User: The target is an HTH hxlR-type domain-containing protein from Rhodobium: MHCNCPVTTTLEILGGRWKPIILYCLQDGPVRFNALKRMIPGITQRMLTLSLRELETDGLILRHVREVVPPHVDYAMSPLGDSLRPVLHAMNEWGAYYRTQTTPQKARSDAA

The starting binder is a nanobody, numbered sequentially along its chain: EVQLVESGGGLVQAGGSLRLSCVASGILVEDVAMAWYRQPPGNERDWVATIPGTITLYADSVKGRFTVSRDNAKNTLYLQMNSLEPEDTATYYCWDHSSFIWGQGTLVTVSS

The two are predicted to dock like this:
Amino acid sequence: MHCNCPVTTTLEILGGRWKPIILYCLQDGPVRFNALKRMIPGITQRMLTLSLRELETDGLILRHVREVVPPHVDYAMSPLGDSLRPVLHAMNEWGAYYRTQTTPQKARSDAA
Amino acid sequence: EVQLVESGGGLVQAGGSLRLSCVASGILVEDVAMAWYRQPPGNERDWVATIPGTITLYADSVKGRFTVSRDNAKNTLYLQMNSLEPEDTATYYCWDHSSFIWGQGTLVTVSS
Repeated sequence: MHCNCPVTTTLEILGGRWKPIILYCLQDGPVRFNALKRMIPGITQRMLTLSLRELETDGLILRHVREVVPPHVDYAMSPLGDSLRPVLHAMNEWGAYYRTQTTPQKARSDAA
Repeated sequence: EVQLVESGGGLVQAGGSLRLSCVASGILVEDVAMAWYRQPPGNERDWVATIPGTITLYADSVKGRFTVSRDNAKNTLYLQMNSLEPEDTATYYCWDHSSFIWGQGTLVTVSS
């Protein structure tokens, strides 16, 4: 047996820090570029642009230029991207679970 | 110009059923990927289902209770909602991936 399983494809497609996070932000419908940047603390404009381009190239998102003045660009999950929603949900749920298993007790540390 | 018009919403008791319709003009429902979203009162919009062709994808919260179908002769997308719960209360929108056009929505209220 060798590990040439489809999991390697998933890791290649969702690889990098930002792609699953961007897809998760698009779960509620189309979003403008600047709104995505605001939704993802710490992402630079360059990193968002590159990640969106790669996601579009891989067929996971759609890009739409609005014919308005000034023009703006919306991004949305493609139908293929929608098929990833269960994976994104599972990643989020496990991440939340992991935090409860590894987070130190903070009874009084949450004060503003 | 693309237009989507939803109808069929209303007040229903928990456990009941409704069928929503989305009549399209300016596109053929058989040629495009379409989706249903919903927006609960005072909350963000949620994805419900996507029909990309021969396969339909559903959010976990509606799986087994909701069914999407098309009637190509009437250029209409349907959402059959069974076993309705109060948490299903929302304005329901259809969405066209190719044009990025929303319908105006139809309100579903599920009373306990």

Where do they meet?

Expert: The target site spans a loop at Asp28–Pro30, strands carrying Leu62, His64, Arg66 and Asp74–Met77, and a helix bearing Pro79, Asp82, Ser83 and Arg85. All structures and binding outcomes here are computed, and none comes from an experiment.

User: The starting design is the current lead. Its CDR3 residue Phe100 lies against target Pro30, Leu62, His64, Asp74 and Ala76, with a backbone hydrogen bond to Arg66. What does F100R do?

Expert: Predicted binding is much weaker, and no reliable complex emerges. A flexible, charged side chain probably suits this largely nonpolar patch poorly.

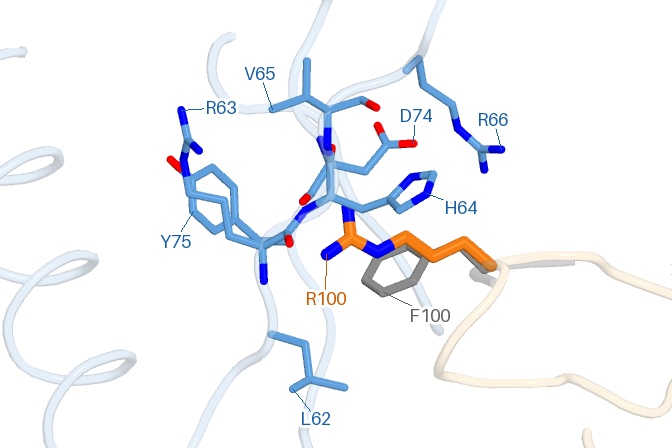
F100R is overlaid on the lead's pose near target Leu62, His64 and Arg66, with the old side chain gray, the new orange and the target blue. In every panel, a dashed line is a polar contact in that particular model; the text goes by what most predictions agree on, which may be fewer bonds.

User: Binder Trp95, also in CDR3, rests on target Pro30 and Ala76. What about W95I?

Expert: Predicted affinity falls sharply, leaving the binder's placement uncertain. Isoleucine is hydrophobic but likely cannot replace the broad indole face against Pro30.

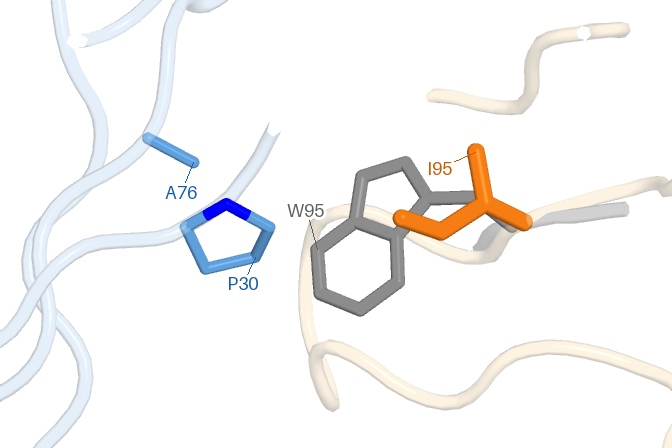
W95I is shown with target Pro30 and Ala76.

User: And F100P, at the ring covering the target's strands?

Expert: The mutant is far inferior by the score, with no dependable pose. Proline removes the ring and constrains the backbone, possibly disturbing the bond to target Arg66 too.

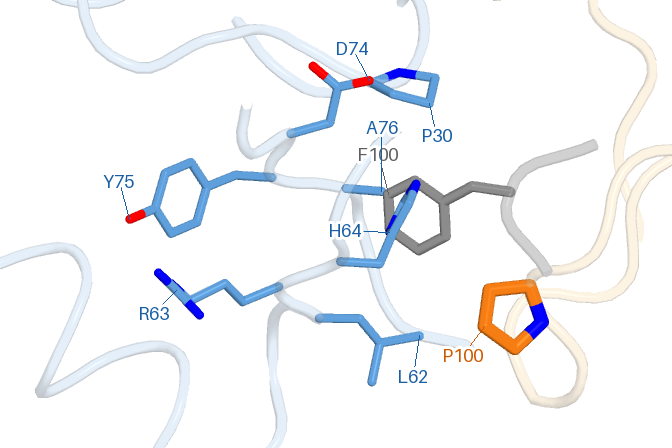
F100P is shown with target Pro30, Leu62, His64 and Ala76.

User: In CDR2, binder Thr50 touches target Pro79 and Asp82 and hydrogen-bonds to the latter. How does T50V fare?

Expert: The predicted effect is strongly negative, and the docking is unresolved. Valine has nearly threonine's shape but no hydroxyl, which suggests that the hydrogen bond matters.

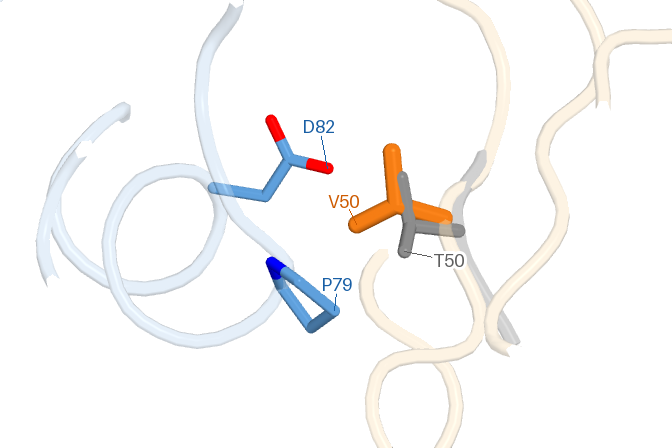
T50V is overlaid on the lead's pose beside target Pro79 and Asp82.

User: What if F100I replaces the ring lying on target Leu62 and His64?

Expert: Predicted affinity drops steeply, without a trustworthy structure. Hydrophobicity alone seems insufficient, as a short, branched side chain covers less of the patch.

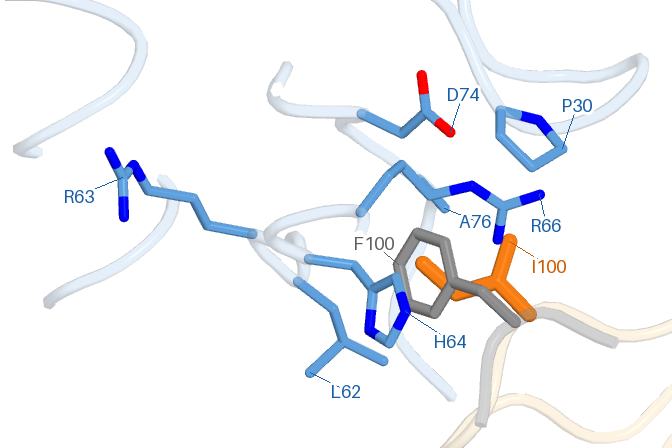
F100I is shown with target Pro30, Leu62, His64 and Ala76.

User: How about W95P, where the indole meets target Pro30?

Expert: Predicted binding is far weaker, and no clear arrangement appears. Proline offers little surface and may distort the base of CDR3.

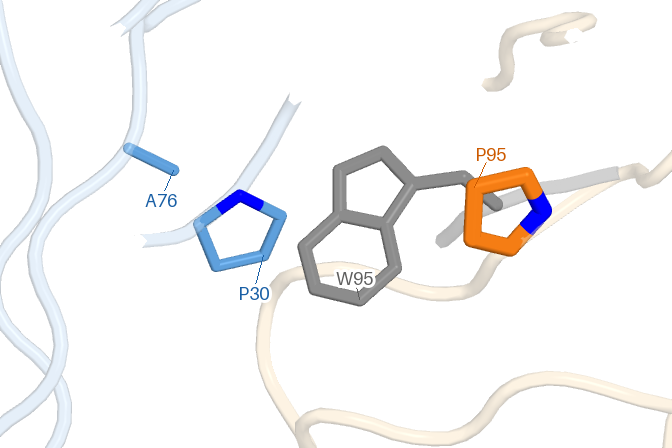
W95P is overlaid on the lead's pose beside target Pro30 and Ala76.

User: T50E changes the binder's hydrogen-bond partner for target Asp82. What happens?

Expert: By the score it is greatly inferior, with no settled pose. Glutamate would bring a negative charge up to Asp82, probably trading a hydrogen bond for repulsion.

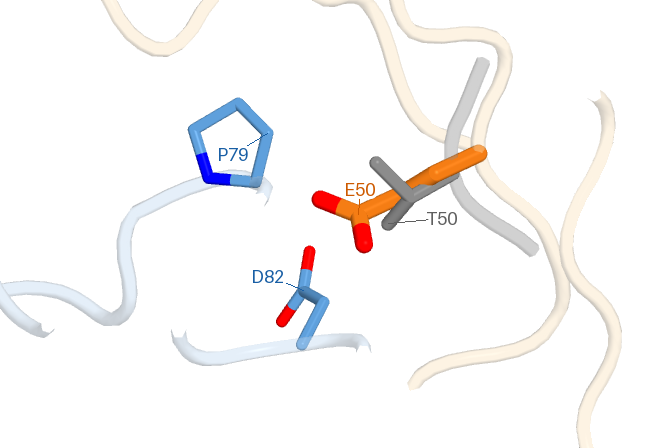
T50E is overlaid on the lead's pose beside target Pro79 and Asp82.

User: And T50F, at that same contact with target Pro79 and Asp82?

Expert: Predicted affinity falls a long way, and the complex is poorly defined. Phenylalanine cannot donate the hydrogen bond and may be too bulky.

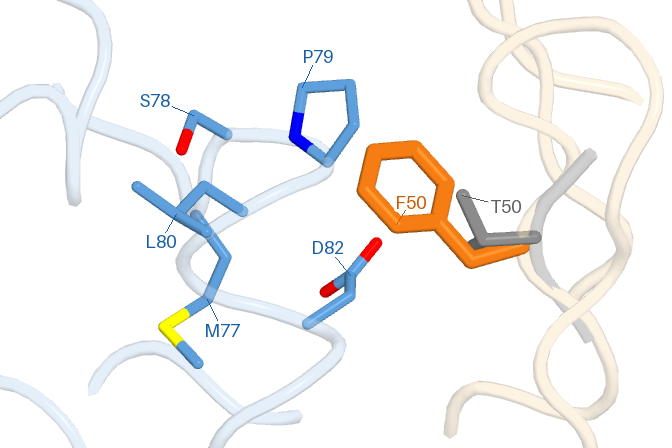
T50F is overlaid on the lead's pose near target Met77–Leu80 and Asp82.

User: W95Y puts a different aromatic against target Pro30 and Ala76. What is the result?

Expert: The predicted effect is heavily negative, with no convincing placement. The position appears to need tryptophan's size or shape beyond mere aromaticity.

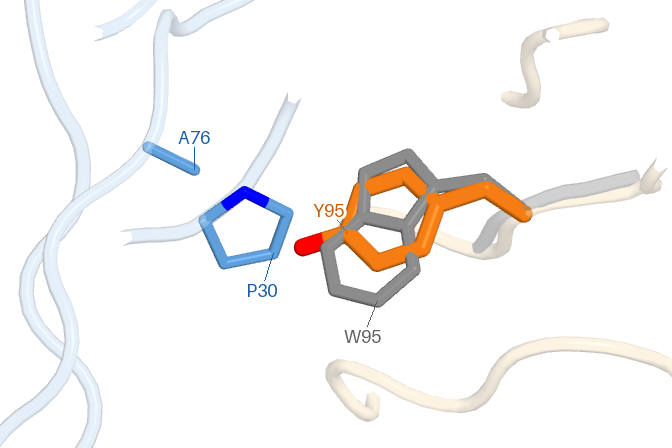
W95Y is overlaid on the lead's pose beside target Pro30 and Ala76.

User: What does W95R make of those same two contacts?

Expert: Much weaker binding is predicted, again without a reliable pose. Arginine is long, but its charge has no obvious partner in target Pro30 or Ala76.

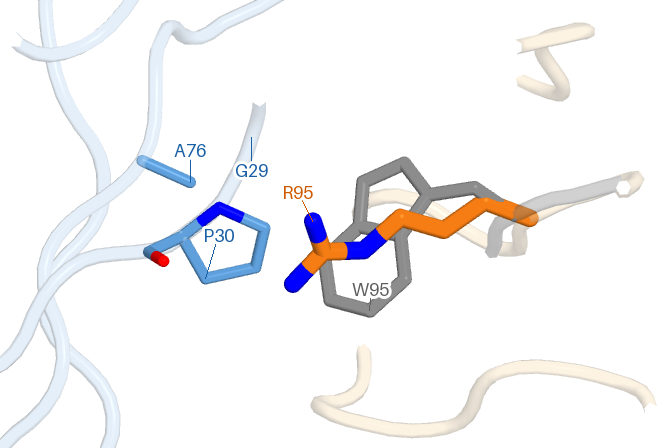
W95R is overlaid on the lead's pose beside target Gly29, Pro30 and Ala76.

User: How does F100L do on the target patch around Pro30, Leu62 and His64?

Expert: It is far inferior by the score, and its position is uncertain. With leucine faring like isoleucine, the flat ring looks important.

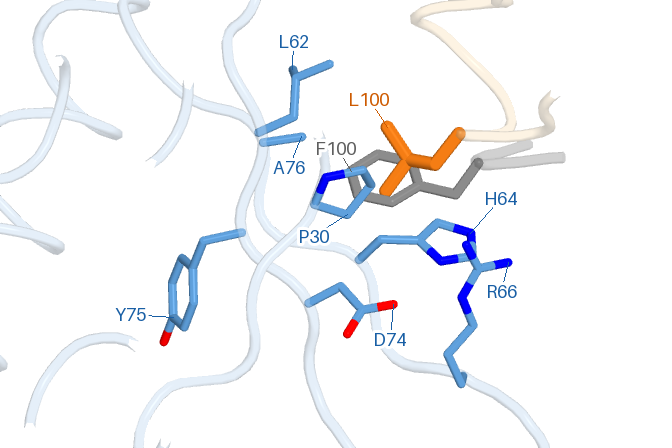
F100L is shown with target Pro30, Leu62, His64 and Ala76.

User: What about T50N, replacing the hydroxyl that bonds to target Asp82?

Expert: Predicted affinity rises, and this mutant becomes the current lead. Asn50 touches and hydrogen-bonds to Asp82 but leaves Pro79. Elsewhere, binder Asp60 bonds to target His89, and the binder's Trp47 backbone to target Asp28. Binder Glu44 moves away from the like-charged Asp28, while binder Tyr37 loses its bond to target Arg85 and binder Leu57 leaves target Ser83. A small, neutral donor seems to suit Asp82, though the wider shifts may contribute.

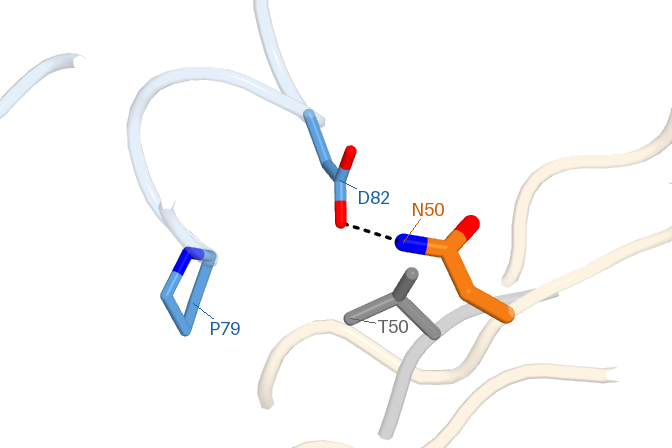
T50N is shown with target Pro79 and Asp82.

User: With Asn50 in place, what does P52I do? Binder Pro52, in CDR2, rests on target Pro79.

Expert: Predicted binding is weaker. Ile52 still meets Pro79, but the bond from binder Asp60 to target His89 disappears. The branched side chain may shift CDR2, although the local contact does not explain the loss.

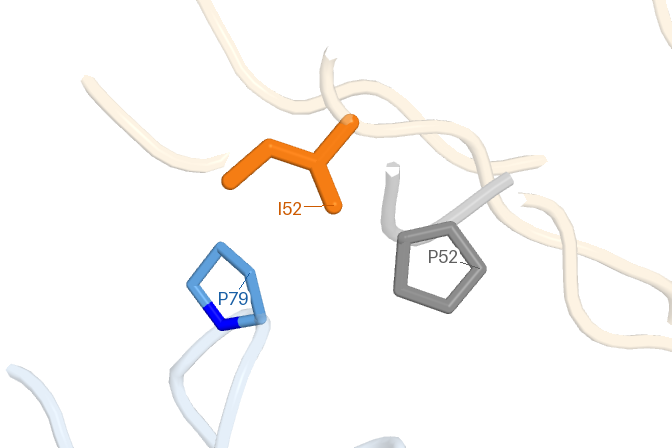
P52I is shown with target Pro79.

User: And W95Y on this Asn50 background, again replacing the indole by target Pro30?

Expert: Predicted affinity again falls sharply, with no dependable complex. The apparent need for tryptophan holds in both backgrounds.

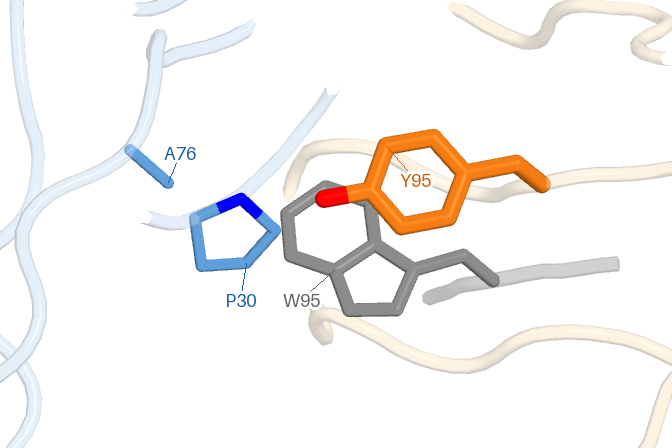
W95Y is shown with target Pro30 and Ala76.

User: In the current lead, CDR3's His97 touches target Leu62, Ser78 and Pro79, and hydrogen-bonds to Asp82 and the Met77 backbone. How does H97Y compare?

Expert: It is superior by the score and becomes the current lead. Tyr97 keeps those contacts except the Met77 bond, and now packs against Met77 and Asp82. The larger ring probably fills the space better while still bonding to Asp82.

Elsewhere, binder Trp47 gains contact with target Asp82 and binder Leu57 with target Ser83, while binder Asn50 stops packing against Asp82. Binder Arg45 and Trp47 lose their bonds to target Asp28, and binder Glu44 approaches it again.

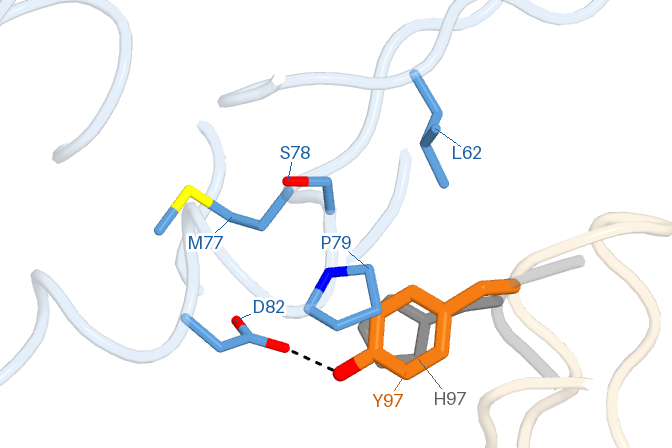
H97Y is shown with target Leu62, Met77, Ser78, Pro79 and Asp82.

User: Keeping Asn50 and Tyr97, what does P52D do at the contact with target Pro79?

Expert: The predicted effect is positive, making this the current lead. Asp52 still touches Pro79, and binder Tyr97 stops packing against target Asp82 but retains its hydrogen bond. No new contact accounts for the gain.

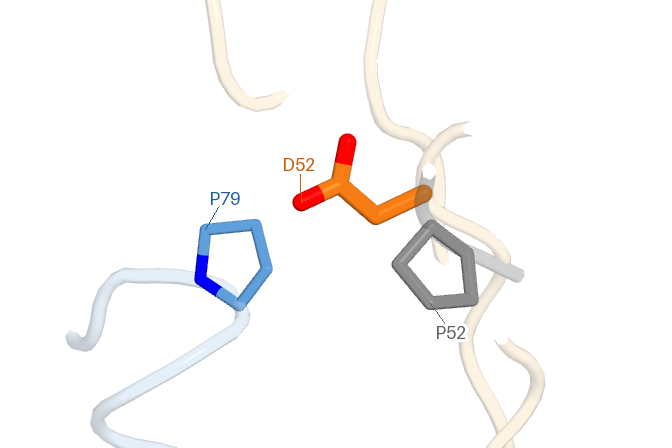
P52D is shown with target Pro79.

User: Binder Ile101, in CDR3, only grazes target Arg66. What about I101A?

Expert: Predicted binding is essentially unchanged, so the current lead keeps Ile101. Ala101 makes no consistent target contact, suggesting that this side chain contributes little.

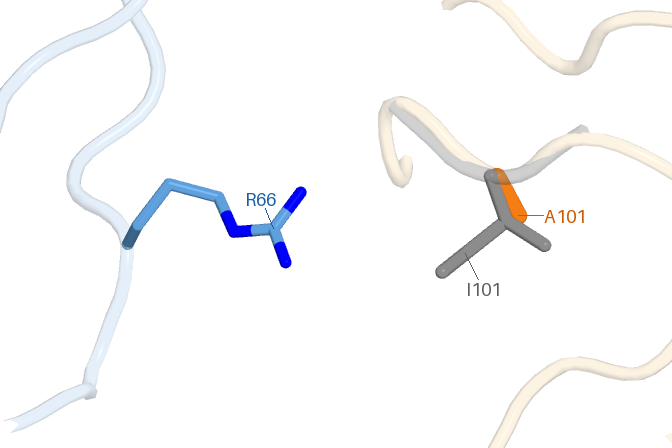
I101A is shown with target Arg66.

User: Binder Tyr97 lies against target Leu62 and Met77–Pro79 and bonds to Asp82. What follows from Y97V?

Expert: Predicted affinity falls steeply, and the pose becomes unreliable. Valine lacks both the ring and the polar group that histidine and tyrosine offer, and either loss could be responsible.

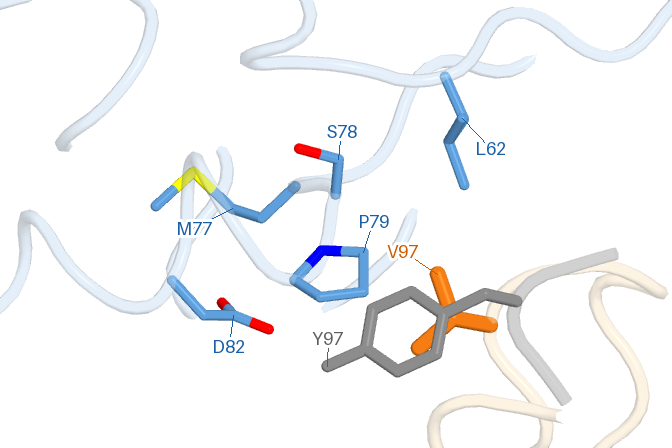
Y97V is shown with target Leu62, Met77, Ser78, Pro79 and Asp82.

User: In CDR3, binder Ser99 hydrogen-bonds through its backbone to target His64. What does S99G do?

Expert: The mutant is about level by the score, and the current lead stays. Gly99 only brushes His64, so neither the serine side chain nor that bond seems essential.

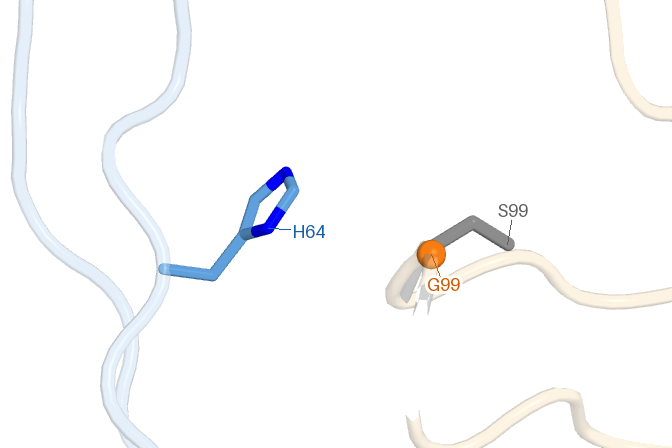
S99G is shown with target His64.

User: Which design comes out best overall?

Expert: The one carrying T50N/P52D/H97Y, with much stronger predicted binding than the start and a confidently modelled interface: EVQLVESGGGLVQAGGSLRLSCVASGILVEDVAMAWYRQPPGNERDWVANIDGTITLYADSVKGRFTVSRDNAKNTLYLQMNSLEPEDTATYYCWDYSSFIWGQGTLVTVSS

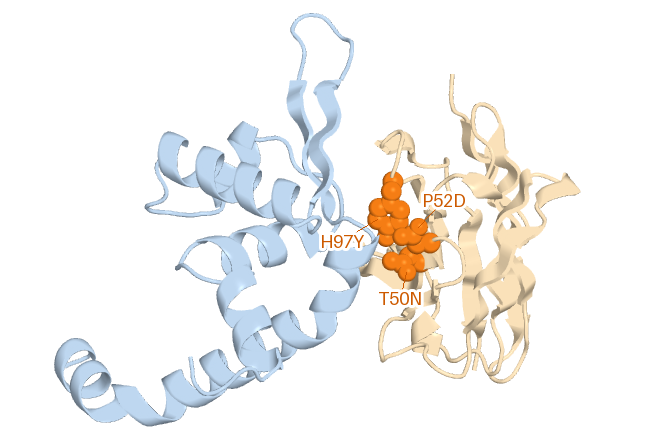
The final complex is shown with the target pale blue, the binder pale orange and the changed side chains as orange spheres.

User: What does this target want from a binder?

Expert: The predictions favor three aromatic side chains in CDR3: Trp95 on target Pro30, Phe100 across Pro30 and the strands around Leu62 and His64, and Tyr97 against Leu62 and Met77–Pro79. They also favor neutral hydrogen-bond donors around target Asp82, supplied by binder Asn50 and Tyr97 along with framework Trp47. At binder position 52, aspartate is preferred to proline and isoleucine is disfavored, for unclear reasons. Binder positions 99 and 101 tolerate the smaller residues tried.

The changes to avoid, by these predictions, are aliphatic residues, proline or arginine at binder positions 95 and 100, even tyrosine at 95, valine at 97, and nonpolar or acidic side chains at 50.